# Reshaping a minibinder for a tail fiber assembly protein

The target is a tail fiber assembly protein from Morganellaceae, possibly a single domain of it.

Target sequence: MSNTPHLLLSNANNCIAPLQDAIDLDIATDVEKQKLTEWKKYRVLLNRIDCSVASEIDWPKALK

Starting 88-residue minibinder: NNLSKAQLKQLKNVIIEAAKALYEVELNAALNKSPGLSEKEKEKLKKERDKKMEETKKRAEEIKDDAEKLAAFLMEILQRIPEANAAQ

Backbone model:
Amino acid sequence: MSNTPHLLLSNANNCIAPLQDAIDLDIATDVEKQKLTEWKKYRVLLNRIDCSVASEIDWPKALK
Amino acid sequence: NNLSKAQLKQLKNVIIEAAKALYEVELNAALNKSPGLSEKEKEKLKKERDKKMEETKKRAEEIKDDAEKLAAFLMEILQRIPEANAAQ
């Protein structure tokens, strides 16, 4: 199983969920709406990597 | 990893897209922290973002077709986006 892109994707999903909840409840601030858009764009990017090139790459382990 | 030339080009394109996302998050964070900036001050931040993009494009081209270095560069950028988003 690919490690690093999947870890980033899991983190993105965890950050998106509460921001989406705030939007669904109509209590999101403008900054929270902006952050959700930025996180969703990031998730789209991660999924494109996973679908196109990630399976062919030995991803370097993160420092630390 | 043995990436085709088309895959290497796509990897470079993904690096550019990831960098655009990173620098946009950083720009938005700076603007959100300083809502009273003049239009000239905002334009200076946008020019700084554009300069970072050009430097990133040059770095990706300097790596040429070294897939390992391109992947490391992409990972560096990808790891910074959550940090920039969280700091916002």

The target's site combines hydrophobic residues, including L8, W39, Y42, I49, I57 and W59, with polar Q34, K35 and E38. Binder helices 1 and 3 face it. All structures and binding changes here are computed, not measured. Each round modifies the baseline, the best design so far.

## Round 1

Problem: Binder Q10 touches target V53 and hydrogen-bonds to S52, A18 grazes target L45, and I81 meets target Y42. Do Q10M, A18K and I81V strengthen or weaken the complex?

Solution: They are predicted to weaken it greatly, leaving no reliable pose. Losing a hydrogen bond or placing charge beside a leucine may contribute.

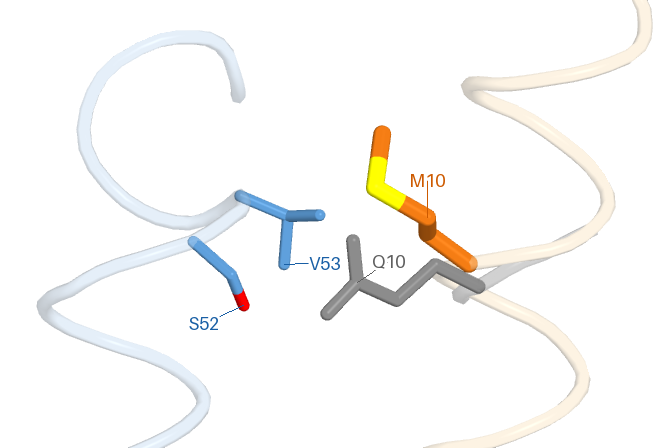
Q10M overlaid on the baseline pose, with the old side chain gray, the new orange, and target S52 and V53 blue. Here and below, any dashes link polar atoms that lie close in one sampled model; some don't hold up in repeat predictions, and the text doesn't count them.

## Round 2

Problem: Binder Q88, in the terminal loop, touches target K35 and hydrogen-bonds to E38. Does Q88N tend to improve or spoil binding?

Solution: It seems to do neither in the prediction, and is not kept. The shorter asparagine only brushes target Q34, K35 and E38, suggesting the original contacts add little.

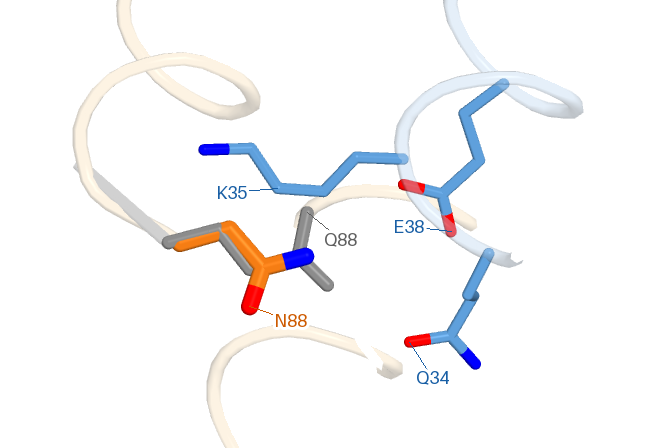
Q88N beside target Q34, K35 and E38.

## Round 3

Problem: Binder L78, on helix 3, nestles among target L8, Y42, L45, L46 and I49. Is L78I an upgrade?

Solution: No, a predicted downgrade. Isoleucine loses the L8 contact and a backbone hydrogen bond to Y42. Branching nearer the backbone probably fits this pocket less well.

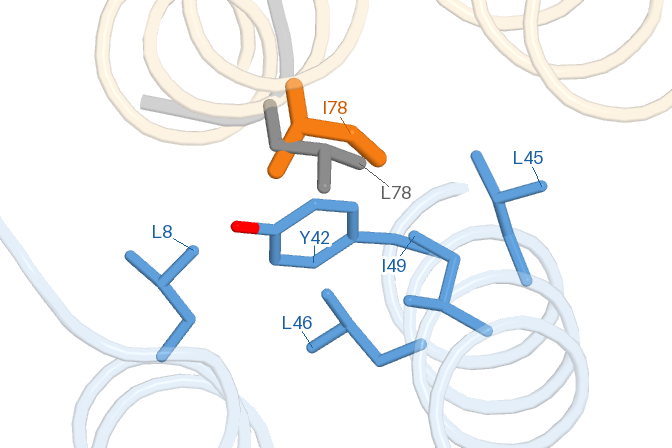
L78I among target L8, Y42, L45, L46 and I49.

## Round 4

Problem: Binder N1 has no steady partner, while L3 touches target E56, N28 target Q34 and E38, and I81 target Y42. Would N1W, L3Y, N28H and I81L disrupt binding?

Solution: Yes, modelled binding suffers. The pose is uncertain, so contacts cannot identify the cause.

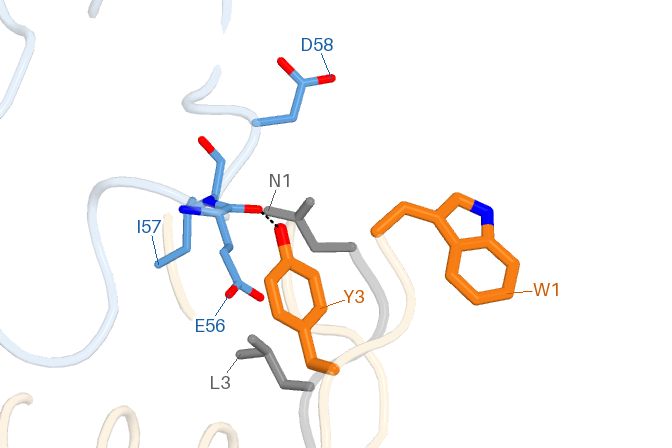
L3Y and N1W with target E56, I57 and D58.

## Round 5

Problem: Binder Q7, on helix 1, scarcely reaches target E56. Could Q7M weaken the interaction?

Solution: Yes, it is expected to weaken it sharply, and no dependable pose emerges. Glutamine's faint contact does not explain so large a loss.

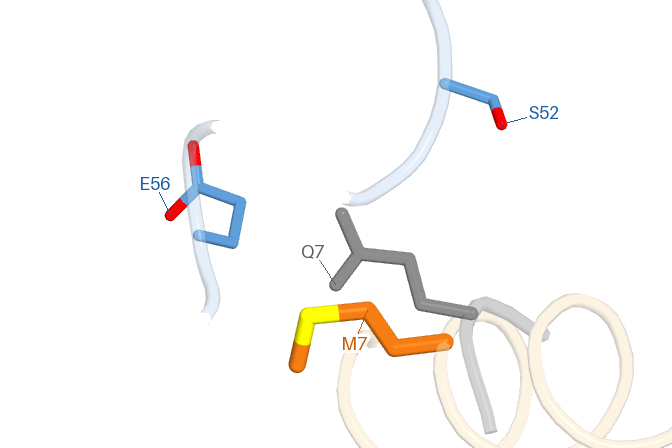
Q7M overlaid on the baseline pose near target S52 and E56.

## Round 6

Problem: Binder N28 hydrogen-bonds to target E38, L78 fills its pocket, and N85 touches target W39. After N28E, L78I and N85K, how well does this binder bind?

Solution: Far less well, by prediction, with no settled pose. L78I is already unfavorable alone, and the new glutamate may repel target E38.

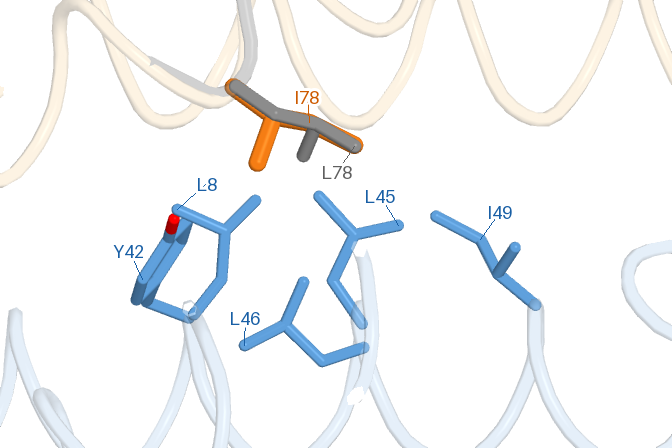
L78I overlaid on the baseline pose among target L8, Y42, L45, L46 and I49.

## Round 7

Problem: Binder N1 lacks a steady contact, V25 rests on target E38, and A72 skims target P60. Do N1V, V25F and A72Y strengthen or weaken the complex?

Solution: They weaken the modelled complex. Binder F25 still meets target E38 and Y72 reaches target L63, but Q10 loses its bond to target S52 and Q88 its packing against target K35. The added bulk may shift the binder.

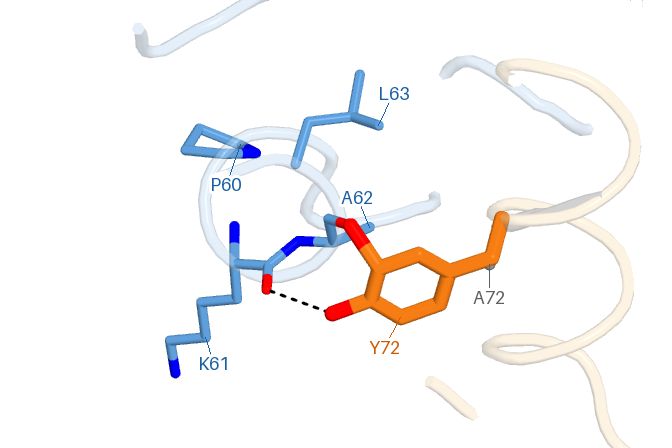
A72Y beside target P60, K61, A62 and L63.

## Round 8

Problem: Binder I81, on helix 3, lies against target Y42. Does I81Q improve or spoil binding?

Solution: It badly spoils predicted binding, leaving the pose unresolved. A polar amide probably covers the aromatic ring less well than isoleucine does.

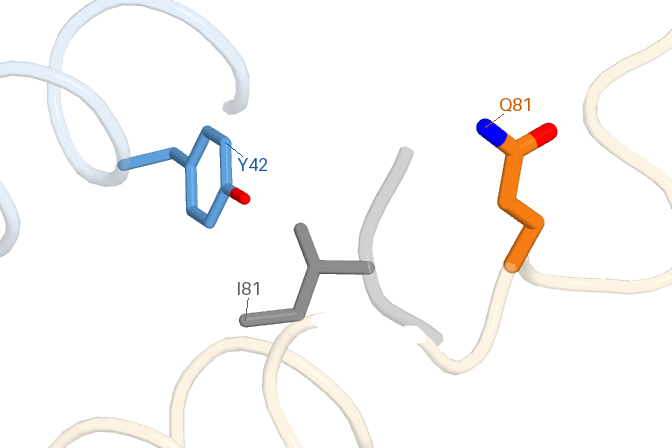
I81Q overlaid on the baseline pose beside target Y42.

## Round 9

Problem: Binder L11, on helix 1, leans on target I57. Is L11S an upgrade?

Solution: No, a computed downgrade, with no trustworthy pose. Small, polar serine probably cannot supply leucine's hydrophobic contact.

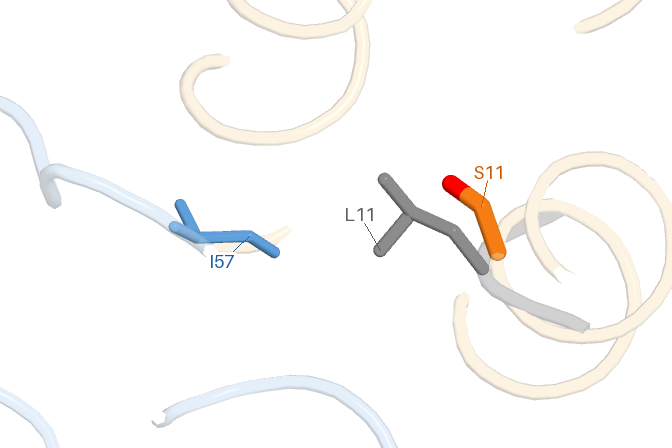
L11S overlaid on the baseline pose beside target I57.

## Round 10

Problem: Binder N1 has no steady partner, L3 touches target E56, and Q7 and A18 graze target E56 and L45 respectively. Would N1H, L3K, Q7H and A18I disrupt binding?

Solution: Yes, severe disruption is predicted. Without a reliable pose the cause is unclear, although Q7 is again among the residues replaced.

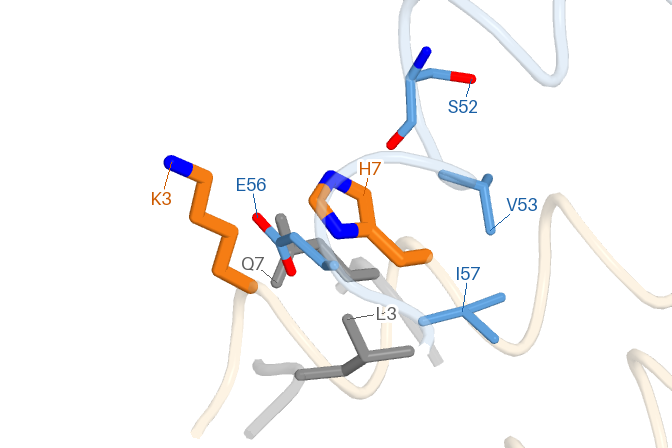
Q7H and L3K with target S52, V53, E56 and I57.

## Round 11

Problem: Binder Q7 and E24 brush target E56 and E38 respectively, L74 contacts target I49 and W59, and L78 occupies its pocket. Could Q7S, E24Q, L74Q and L78E weaken the interaction?

Solution: Yes, the computed interaction is far weaker and its geometry uncertain. Burying an amide and a charge against hydrophobic residues is likely costly, since both must shed water.

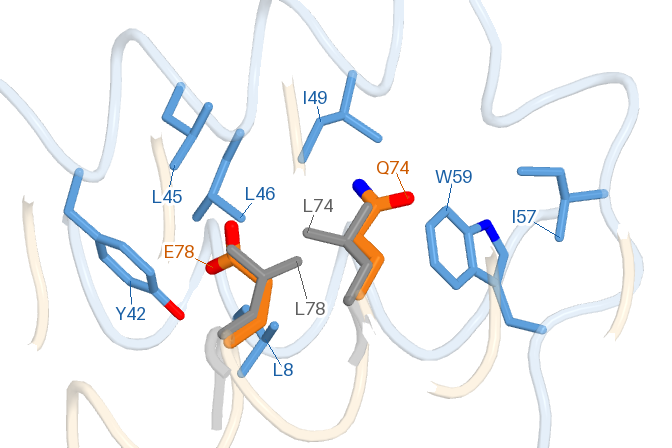
L78E and L74Q overlaid on the baseline pose near target residues including Y42, I49 and W59.

## Round 12

Problem: Binder Q7 and E24 make only glancing contacts, N28 engages target Q34 and E38, and M75 lies among target T4, L8 and W59. After Q7D, E24A, N28G and M75F, how well does this binder bind?

Solution: Predicted binding is much poorer, with no clear pose. Glycine removes a hydrogen-bonding side chain, and rigid phenylalanine may not fit where methionine bends, but neither effect is isolated.

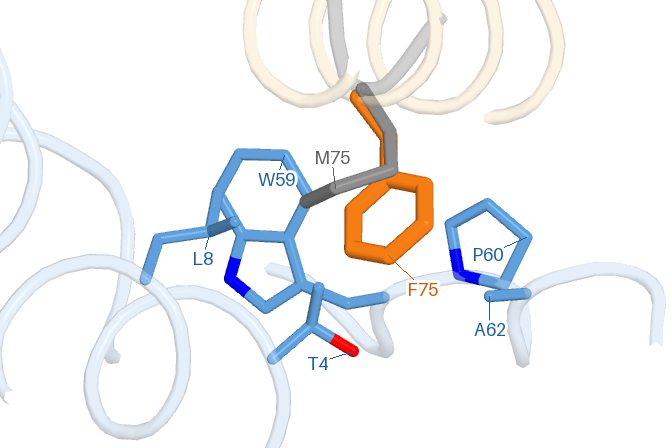
M75F overlaid on the baseline pose near target T4, L8, W59, P60 and A62.

## Round 13

Problem: Binder V14, on helix 1, touches target I49. Does V14F strengthen or weaken the complex?

Solution: It strengthens the predicted complex and enters the baseline. Binder F14 spans target L45, R48, I49, S52 and V53, although binder L78 loses its L45 contact. The ring probably fills space that valine leaves empty.

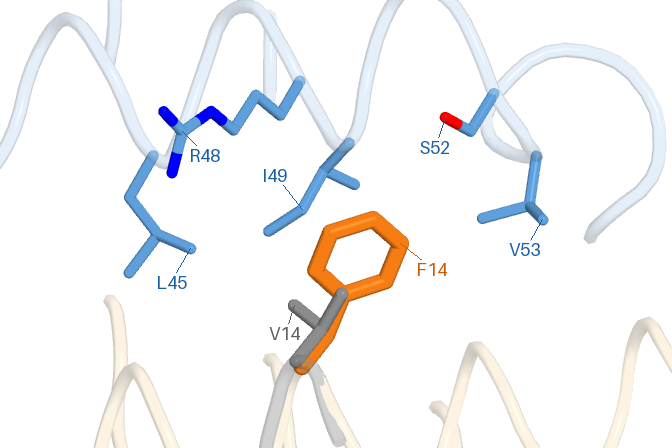
V14F beside target L45, R48, I49, S52 and V53.

## Round 14

Problem: Binder N32 hydrogen-bonds to target Q34, P82 meets target W39 and Y42, and A86 skims target K35. Do N32G, P82L and A86Q improve or spoil binding?

Solution: They improve modelled binding, and all are carried forward. Binder G32 loses steady contact, but L82 adds target N11, Q86 reaches target W39, and E17 forms a salt bridge with target R48. Extra packing from helix 3 may outweigh contacts lost along helix 1.

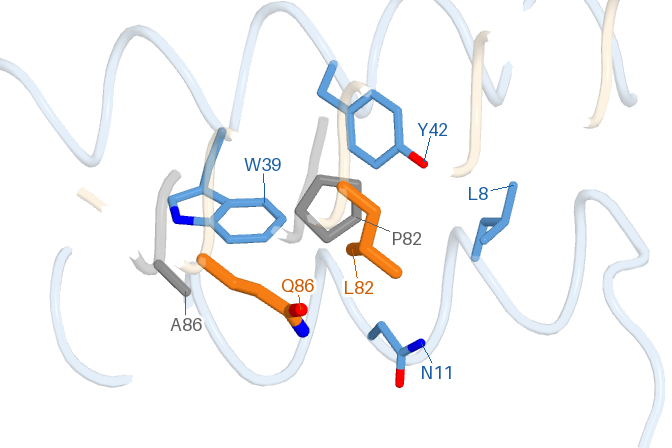
P82L and A86Q with target L8, N11, W39 and Y42.

## Round 15

Problem: Binder A21 and G32 lack steady partners, L82 contacts target N11, W39 and Y42, and N85 touches target W39. Is combining A21L, G32N, L82P and N85I an upgrade?

Solution: Yes, a predicted upgrade, and the new baseline. Binder L21 reaches target K41 and Y42, while I85 covers target K35, E38 and W39. Binder E24 gains a salt bridge to target K41 as E17 loses its own. Positions 32 and 82 return to their starting residues, so the new hydrophobic side chains plausibly drive the gain, though neither is tested alone.

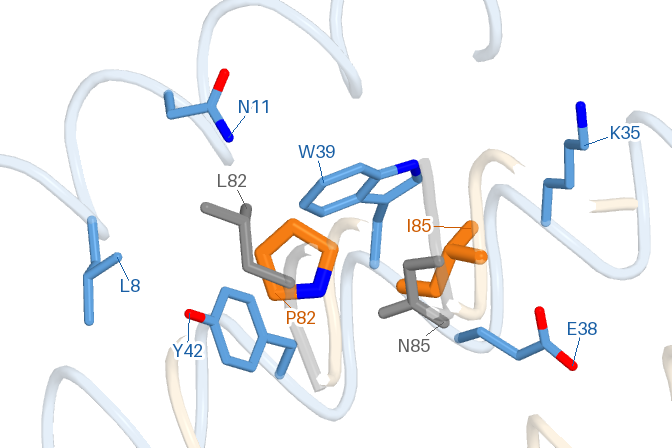
L82P and N85I with target residues including K35, E38, W39 and Y42.

## Round 16

Problem: Binder N32 grazes target V31 and Q34. On helix 3, M75 contacts target T4, L8 and W59, Q79 target A62 and L63, and P82 target W39 and Y42. Would N32F, M75E, Q79K and P82A disrupt binding?

Solution: Yes, expected binding falls steeply, and the pose becomes unreliable. A charge in methionine's largely hydrophobic seat is one likely cause.

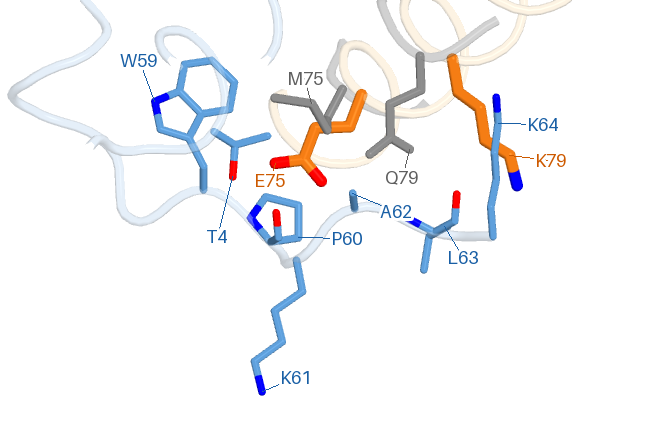
M75E and Q79K overlaid on the baseline pose near target residues including T4, W59, A62 and L63.

## Round 17

Problem: Binder L11 touches target I57, L74 meets target I49 and W59, and E17 and N32 make only faint contacts. Could L11I, E17Q, N32Q and L74F weaken the interaction?

Solution: Unlikely; it is predicted to stay similar, so the baseline stands. Binder I11 keeps target I57, F74 also reaches it, and Q32 hydrogen-bonds to target Q34. Binder L3 and L78 lose target I57 and L46 respectively, so gains and losses may cancel.

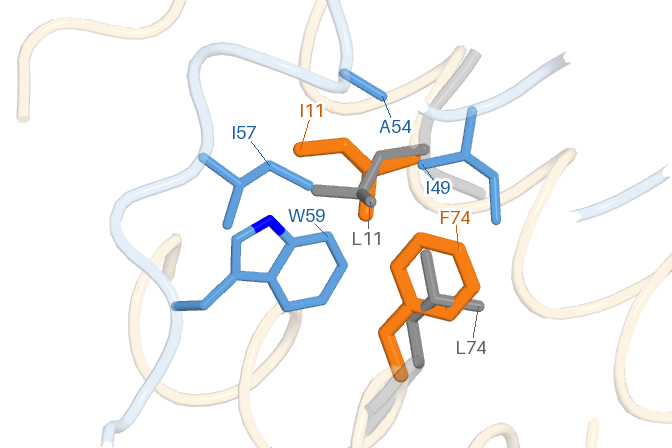
L74F and L11I with target I49, A54, I57 and W59.

## Round 18

Problem: Binder N28 engages target Q34 and E38, A71 touches target W59, A72 skims target P60, and L78 fills its pocket. After N28H, A71F, A72M and L78Y, how well does this binder bind?

Solution: Less well, by prediction. Binder F71 adds target P60 and L63, and H28 and Y78 gain hydrogen bonds, yet F14 loses target L45 and E24 its salt bridge. Larger side chains may displace helix 1.

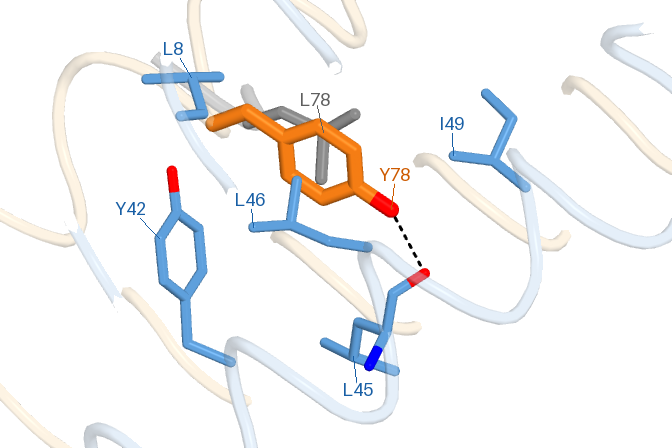
L78Y among target L8, Y42, L45, L46 and I49.

## What does this target want from a binder?

The best design comes from round 15 and carries V14F, A21L, N85I and A86Q. Its predicted binding is far better than the start's, with a confidently modelled interface.

Final sequence: NNLSKAQLKQLKNFIIEAAKLLYEVELNAALNKSPGLSEKEKEKLKKERDKKMEETKKRAEEIKDDAEKLAAFLMEILQRIPEAIQAQ

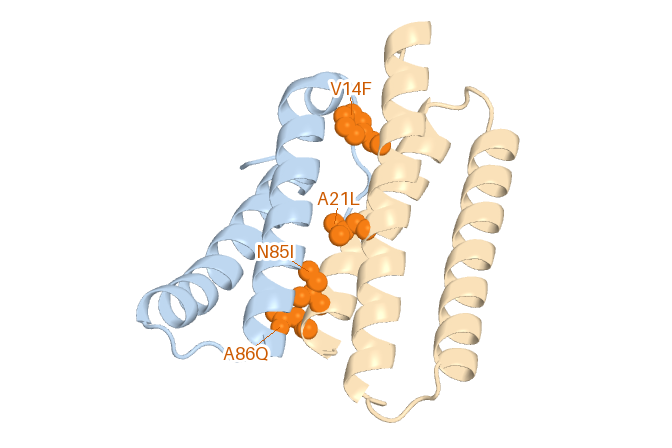
The final complex, with the target pale blue, the binder pale orange, and side chains differing from the start as orange spheres.

The predictions favor a hydrophobic face across two binder helices. On helix 3, L74 and M75 cover target W59, leucine at 78 fills the central pocket, and I81, P82 and I85 meet the patch around target Y42 and W39. On helix 1, they favor an aliphatic residue at 11, phenylalanine at 14 (the only gain isolated) and probably leucine at 21. Polar partners suit the edges: binder E24 for target K41, N28 for target E38, and Q79 for the backbone of target L63.

The predictions argue against polar residues at binder positions 11 and 81, isoleucine at 78, and replacing Q7. Combined replacements also suggest avoiding polar or charged side chains at 74, 75 and 78, and bulk that gains local contacts at the expense of others.